Scientist: The site on this target, an S-protein homolog from Lupinus, mixes hydrophobic side chains and strand backbone with acidic loops. How can a 65-residue minibinder cover the greasy parts while accommodating the polar groups beside them?

The target sequence is: MTVLVNKTVLSWFMLVTIFVTMQMMDDVESGILPRANIGITNKLQNLDLVFHCKDKVRDDGFRALSPNQRYKFGFTLDILLNHTLWYCRFGWLDEIHYFDIYSQQRDRCKTCEWFIHPNGPCRFVTETETDICYTWNDKGPPLTLKPLHSLGRN

The starting binder is: MTYDDLPPRLRRLFRLWFAATGLPPDDVPSAVDEILARIPSPNPTPSEILRYFADYMNRRRRRRR

In silico complex, binder last:
């Protein structure tokens, strides 16, 4: 009887230790992974912007910005496949537009700054101090996007 | 204020956003009325309405989890 009680206590201790270790490993992995941030600024002329950004498993929720307001959110990068992709819907008036706001294949910025204009989003390039502007992808998410031209920041 | 009191462009915006969530078109007016009912102002601005819309959508997202 006493031997069985000791085995049960050791079994419970091992189960608790494994559970605590698994919890600590999950937290450490989340804290070590490389991160990126997205800044979104509403540059619509006197129009409110509504948007919703998500990736395959994460959802940043619905956001509303008055003119010239900025919103920022961050996320960990997928180091296994190196293929983190965030896509957003942007709406104002009776228009809704689609754009991949972050692609690990396309983007290398630590914080990627986007400025939302009616004709498309523009990203600020710190190295050149210029904007790269894109068209909206209303046909569905592309694997890659090509900039139309560089624009000065407004 | 109710859904029918909104400018046509704002009503179309709501129909577009709710269609993306799978809400039936016939249910959009009552969903928007729920949003408008939470706004304390008697004559809310479009910015105020859209902020409450974002909050409403986020609460419904959380319930589906």
């Amino acid at each position: 009887m006493t031997v069985l009680v000791n085995k049960t206590v050791l079994s419970w201790f091992m189960l608790v230790t494994i559970f605590v270790t698994m919890q600590m490993m999950d937290d450490v992995e989340s804290g070590i992974l490389p991160r990126a941030n997205i800044g979104i600024t509403n540059k619509l002329q006197n129009l409110d912007l509504v948007f919703h950004c998500k990736d395959k498993v994460r959802d940043d929720g619905f956001r509303a910005l008055s003119p010239n307001q900025r919103y920022k959110f961050g996320f960990t990068l997928d180091i296994l496949l190196n293929h983190t992709l965030w896509y957003c819907r942007f709406g104002w008036l009776d228009e809704i537009h689609y754009f991949d706001i972050y692609s690990q294949q396309r983007d290398r910025c630590k914080t990627c700054e986007w400025f939302i204009h009616p004709n498309g989003p523009c990203r600020f390039v710190t190295e050149t101090e210029t904007d790269i502007c894109y068209t909206w992808n209303d046909k569905g998410p592309p694997l890659t996007l090509k900039p139309l031209h560089s624009l000065g920041r407004n | 204020m109710t859904y029918d009191d909104l400018p046509p462009r704002l009503r179309r915006l709501f129909r577009l956003w709710f269609a993306a969530t799978g809400l039936p078109p016939d249910d959009v007016p009552s969903a928007v009325d729920e949003i408008l009912a939470r706004i304390p102002s008697p004559n809310p601005t479009p910015s105020e309405i859209l902020r409450y819309f974002a909050d409403y959508m986020n609460r419904r997202r959380r319930r589906r989890r």

Colleague: It begins with two helices against the site. Binder helix 1 faces the target's L93, D94 and I96, and sets W17 among the strands. Helix 3 runs from the target's D48, past V50 and F62, to D59. Every structure and binding outcome here is a computational prediction, with no assay behind it.

Scientist: Each trial puts a mutation into the parent, the best binder so far. Does the N58F variant retain less affinity than the parent?

Colleague: Yes, far less is predicted. The binder's N58, in helix 3, lies against target G61 and F62 and hydrogen-bonds to the F62 backbone. A phenyl ring cannot make that bond. The variant has no reliable placement on the target, so its new contacts are unknown.

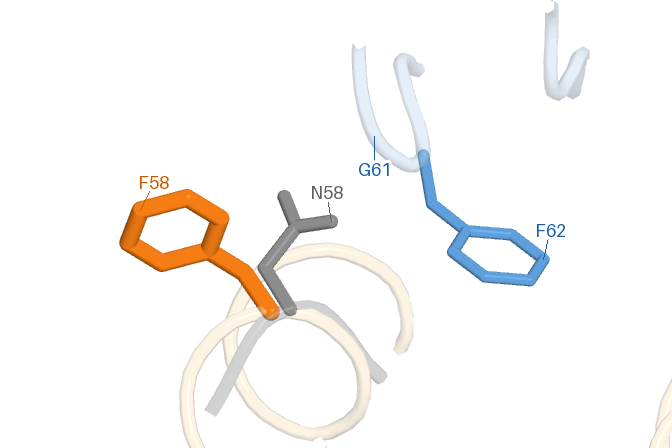
N58F laid onto the parent's pose near target G61 and F62, with the old side chain gray, the new one orange and target residues blue. Here and below, any dashes link polar atoms that lie close in one sampled model; only those that persist from model to model count as bonds in the text.

Scientist: Is N58M predicted to strengthen or weaken binding?

Colleague: To weaken it greatly. Again the binding mode is uncertain. Methionine is more flexible than phenylalanine but also lacks the amide, which suggests that the missing bond to target F62 matters more than the ring's rigidity.

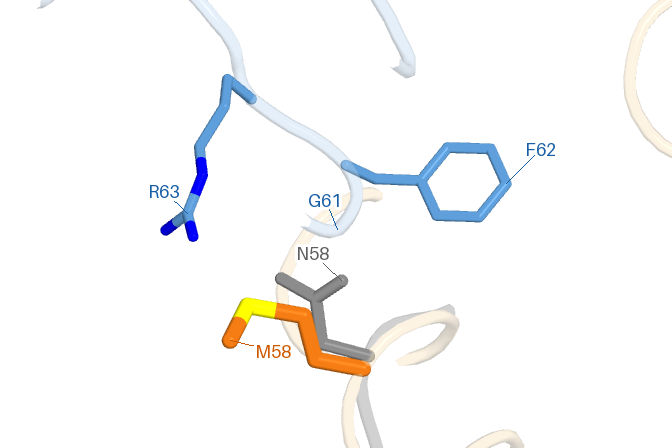
N58M laid onto the parent's pose near target G61, F62 and R63.

Scientist: Could R65M weaken the interaction?

Colleague: Unlikely; predicted binding stays similar. R65, at the binder's tail, only grazes target D59, and methionine finds no lasting partner. Binder L16 and L50 lose contact with target D94 and D48, respectively, at no evident cost.

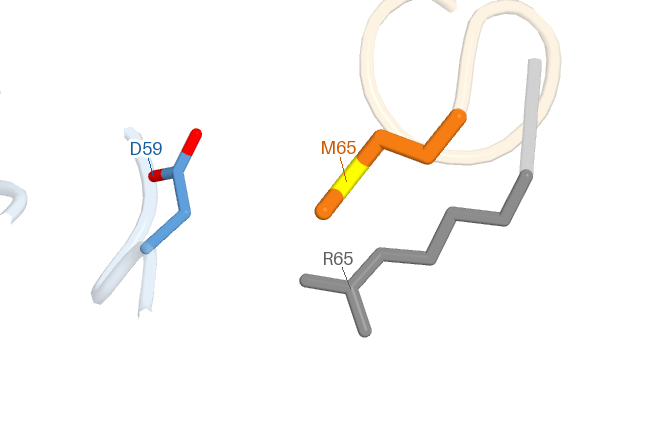
R65M with target D59.

Scientist: Is the interaction likely to be reinforced by R61E?

Colleague: No, it is predicted to be left about as is. The binder's R61, in helix 3, touches target F62 and forms a salt bridge with D59. Glutamate puts a negative charge near that aspartate instead. The expected repulsion makes little difference, perhaps because water screens it.

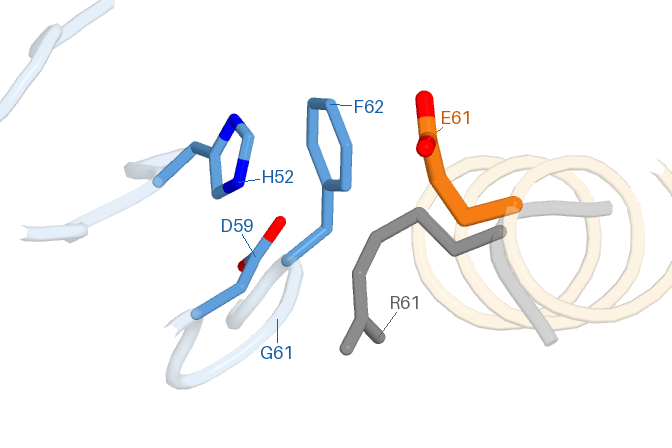
R61E with target H52, D59, G61 and F62.

Scientist: Suppose R65T were introduced. What would happen to binding?

Colleague: Probably little change, by the prediction. Threonine gives up the faint contact with target D59 and makes no stable replacement. With methionine also tolerated, this tail position seems to contribute little.

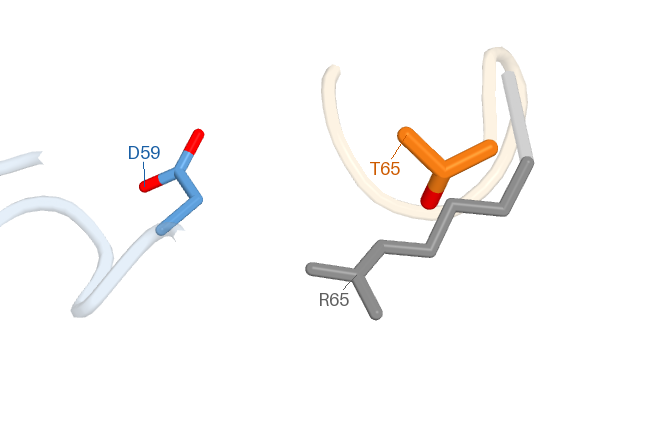
R65T with target D59.

Scientist: What's the likely effect of M57K?

Colleague: A predicted loss in binding. The binder's M57, in helix 3, rests on target F62. Lysine still reaches that ring, and binder A20 gains a contact with target R89. The cost may come from bringing a charged group into a spot suited to a neutral, greasy chain.

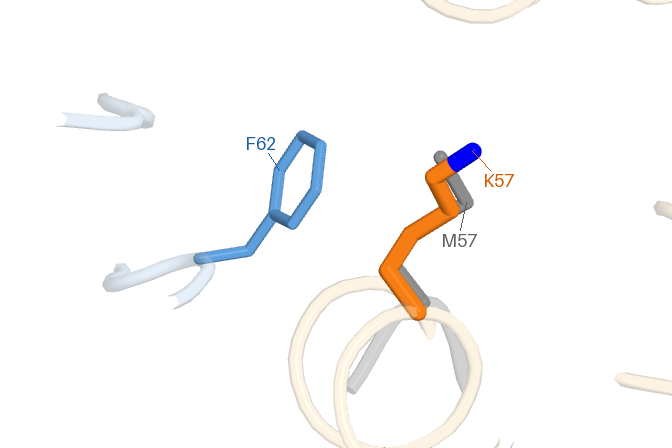
M57K with target F62.

Scientist: Does the S47T variant retain less affinity than the parent?

Colleague: Yes, it is predicted to retain less. The binder's S47, early in helix 3, hydrogen-bonds to target D48. Threonine touches D48 without that bond. It still has a hydroxyl, but its extra methyl may keep that group from pointing the right way.

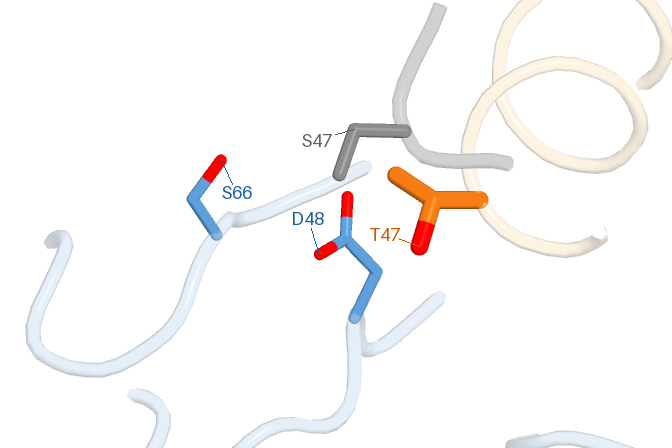
S47T with target D48 and S66.

Scientist: Is W17Y predicted to strengthen or weaken binding?

Colleague: To weaken it. The binder's W17 spans target V50, F51, H52, F62, R89, G91 and I96. Tyrosine keeps much of this and hydrogen-bonds to the backbone of H52 and R89, but no longer nestles against F51 and H52. The new bonds apparently cannot make up for the broader indole surface.

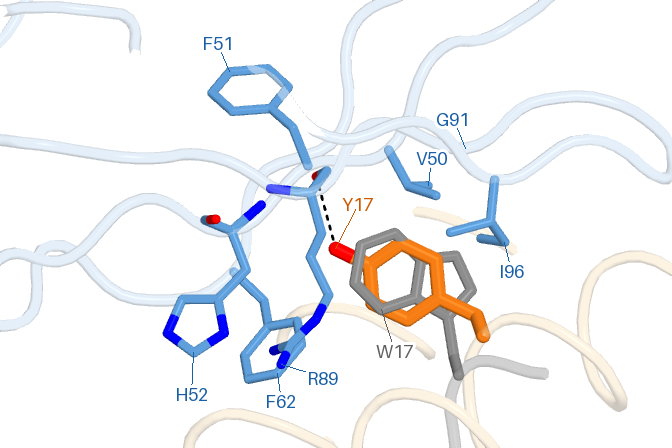
W17Y with target V50, F51, H52, F62, R89, G91 and I96.

Scientist: Could R61V weaken the interaction?

Colleague: Yes, the prediction is weaker binding. Valine keeps no regular contact with the target, and the binder shifts. Its R9 gains a salt bridge to target D94, while R12 and L16 stop nestling against that residue and W17 leaves target G91. Since glutamate is tolerated at binder position 61, losing the D59 salt bridge is an insufficient explanation. Valine's short, branched shape may suit this helix poorly.

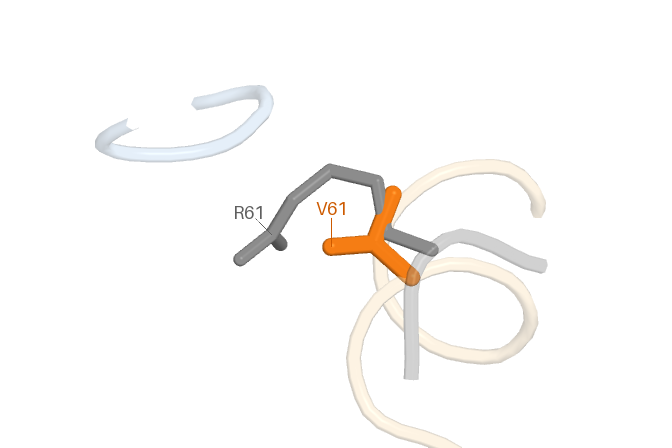
R61V, with the old binder laid onto the new pose and no target residue near enough to draw.

Scientist: Is the interaction likely to be reinforced by A54G?

Colleague: No, it is predicted to be badly undermined. The binder's A54, in helix 3, fits against target F62 and R63. Glycine only skims F62, and the binder moves. Removing the methyl probably leaves a gap, and glycine may also loosen the helix.

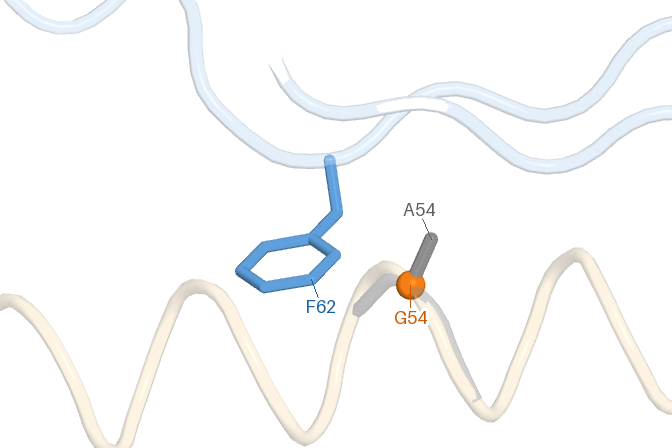
A54G with target F62, the old binder laid onto the new pose.

Scientist: Suppose S47K were introduced. What would happen to binding?

Colleague: It is predicted to weaken. Lysine lies against target D48 and hydrogen-bonds to S66, but like threonine it loses serine's bond to D48. Nearby, binder L50 and A54 part from target D48 and R63, and helix 1 trades some contacts. A small, well-aimed hydroxyl seems more useful here than a complementary charge.

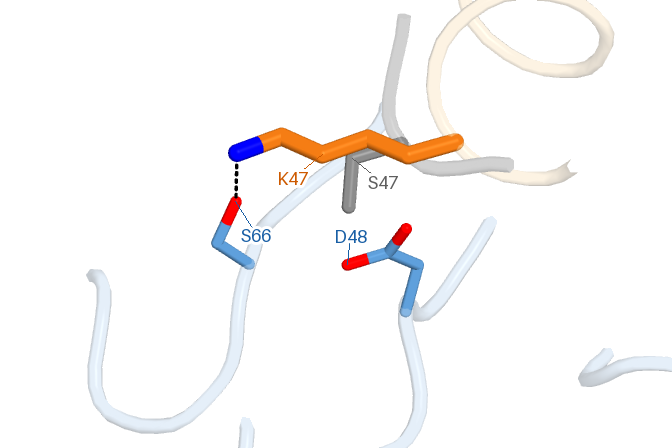
S47K with target D48 and S66.

Scientist: What's the likely effect of N58L?

Colleague: A large predicted loss, with no dependable binding mode. Leucine is close to asparagine in size and shape, yet fares like phenylalanine and methionine. That strengthens the inference that the amide's bond to the backbone of target F62 is what counts.

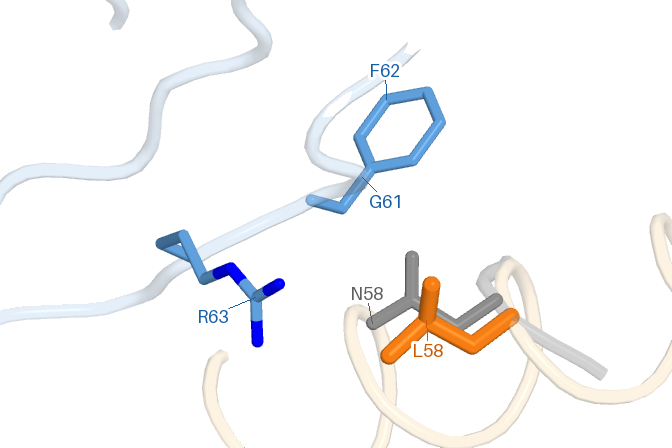
N58L laid onto the parent's pose near target G61, F62 and R63.

Scientist: Does the F53T variant retain less affinity than the parent?

Colleague: Yes, its predicted affinity is lower. The binder's F53, in helix 3, covers target V50, and threonine loses that contact. Helix 1 adjusts too: R9 gains a salt bridge to target D94 and W17 a backbone hydrogen bond with R89, while L16 leaves D94 and W17 leaves G91. The gains evidently do not offset the lost hydrophobic contact.

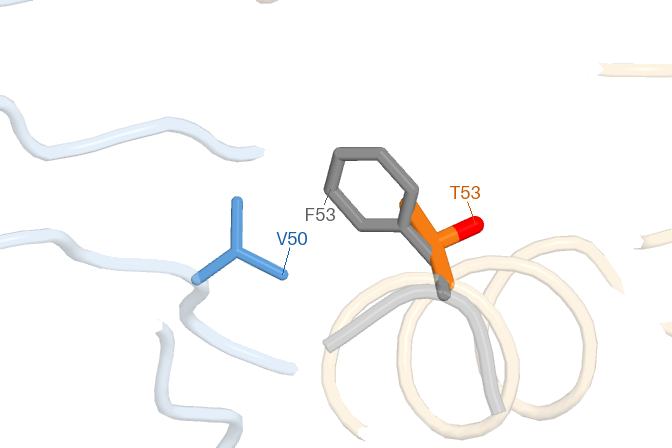
F53T with target V50.

Scientist: Is R9Y predicted to strengthen or weaken binding?

Colleague: To strengthen it, so this variant becomes the parent. The binder's R9, in helix 1, leans on target L93, and tyrosine keeps the same partner. The contacts alone do not explain the gain, though an aromatic face plausibly suits leucine better than a flexible, charged chain does.

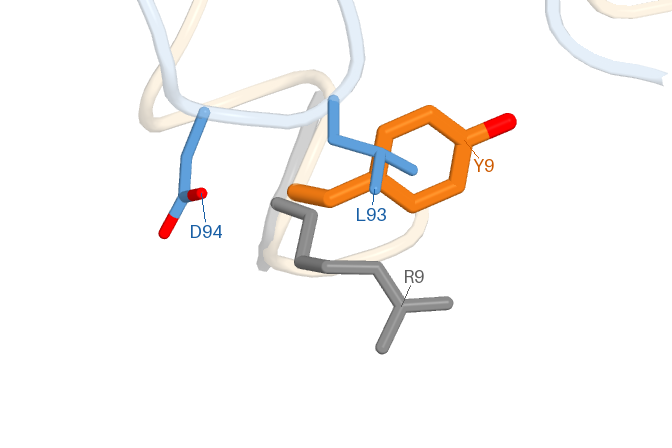
R9Y with target L93 and D94.

Scientist: Could L16V weaken the interaction?

Colleague: Unlikely; it is predicted to strengthen it, and the parent now carries R9Y and L16V. In helix 1, leucine touches target I96, whereas valine touches both I96 and D94. The binder resettles: A20 gains a backbone hydrogen bond with target R89, T21 meets F62, and S47 bonds to S66. Binder L13 and W17 give up target L93 and H52. The shorter side chain may let the helix seat more favorably.

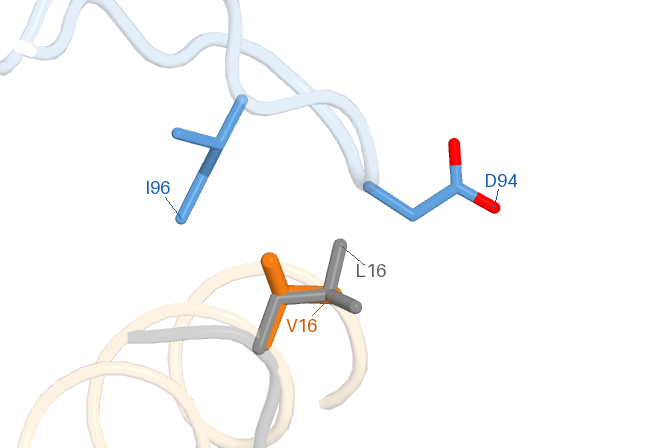
L16V with target D94 and I96, the old binder laid onto the new pose.

Scientist: Is the interaction likely to be reinforced by M57F?

Colleague: No, the prediction has it severely undermined. Phenylalanine still meets target F62, but the binder is displaced. Its W17 regains target H52, while A20 loses the bond with R89, T21 leaves F62 and F53 leaves V50. Taken with the lysine result, this suggests that the position needs a side chain that is both nonpolar and pliable.

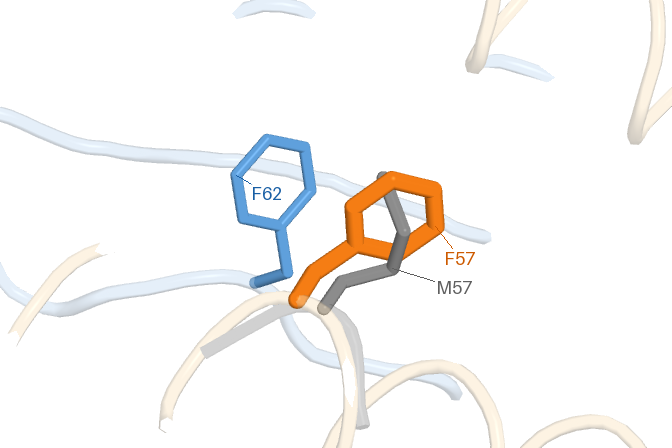
M57F with target F62.

Scientist: Suppose W17F were introduced. What would happen to binding?

Colleague: It is predicted to weaken sharply. Phenylalanine keeps most of tryptophan's partners and picks up target H52, but loses I96. Binder A20 also loses its backbone bond with target R89. As with tyrosine, a single ring seems too small to fill the space across these strands.

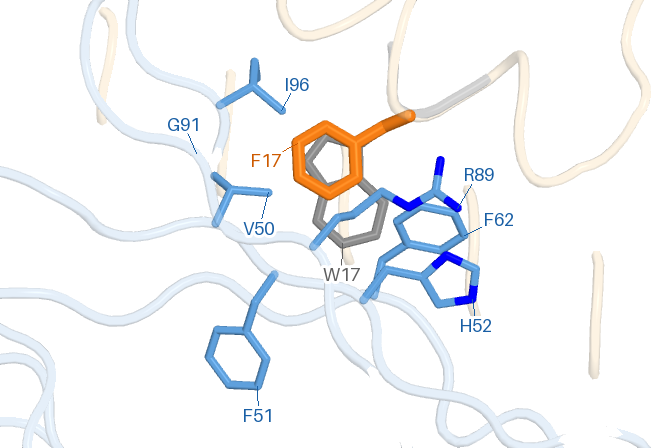
W17F with target V50, F51, H52, F62, R89, G91 and I96, the old binder laid onto the new pose.

Scientist: What's the likely effect of L50A?

Colleague: A large loss in predicted binding. The binder's L50, in helix 3, sits against target D48 and V50, while alanine merely brushes those and A64. Other contacts reshuffle, with binder W17 exchanging target F51 for F90 and L13 regaining L93. As with F53T, taking hydrophobic bulk away from target V50 appears costly.

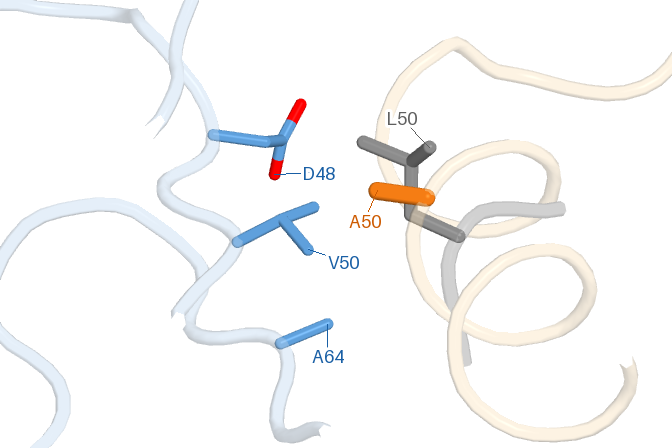
L50A with target D48, V50 and A64.

Scientist: Does the P46Q variant retain less affinity than the parent?

Colleague: Yes, less is predicted. The binder's P46, early in helix 3, hardly reaches target D48, whereas glutamine touches it and forms a hydrogen bond. Binder R61 also gains target F62, but Y9 leaves L93 and R12 fits less closely against D94. Proline may help set the start of the helix, with effects that outweigh a local bond.

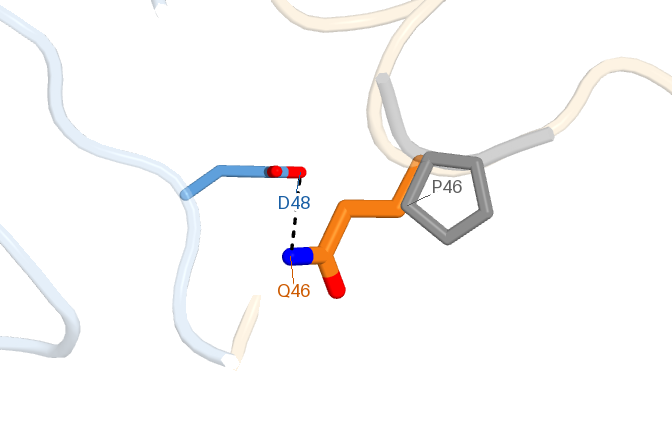
P46Q with target D48.

Scientist: Which design comes out best overall?

Colleague: The one carrying R9Y and L16V. Its predicted binding is far better than the starting binder's, and its interface is modelled with confidence.

Its sequence is: MTYDDLPPYLRRLFRVWFAATGLPPDDVPSAVDEILARIPSPNPTPSEILRYFADYMNRRRRRRR

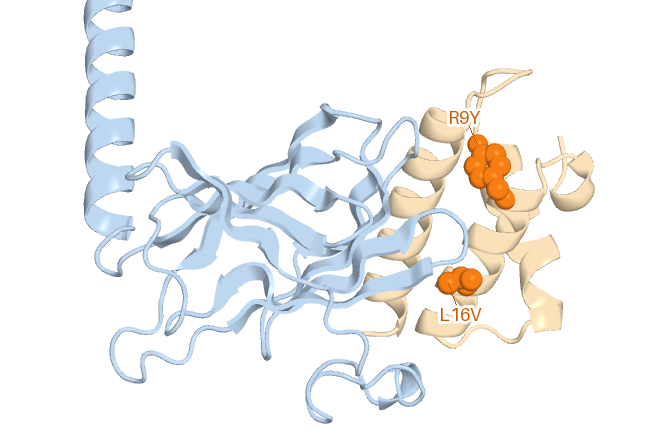
The whole final complex, with the target pale blue, the binder pale orange and the side chains that differ from the start as orange spheres.

Scientist: So what does this target want from a binder?

Colleague: The predictions favor a closely fitted hydrophobic center with precisely placed polar groups. On binder helix 1, that means tryptophan at 17 across the strands, tyrosine at 9 against target L93, and a compact valine at 16 beside D94 and I96. On helix 3, they favor L50 and F53 over target V50, with a small A54 and a flexible, neutral M57 against target F62. Binder N58 supplies an amide for the F62 backbone, and S47, just after the preferred P46, a hydroxyl for target D48.

Charge matters less at the binder's far end, where position 61 accepts arginine or glutamate, though not valine, and 65 tolerates methionine or threonine. The predictions argue against hydrophobic replacements for N58, smaller side chains at 17, 50, 53 or 54, larger ones at 47, and a charge or rigid ring at 57. They also warn against valuing a new hydrogen bond without asking what fit is lost to make it.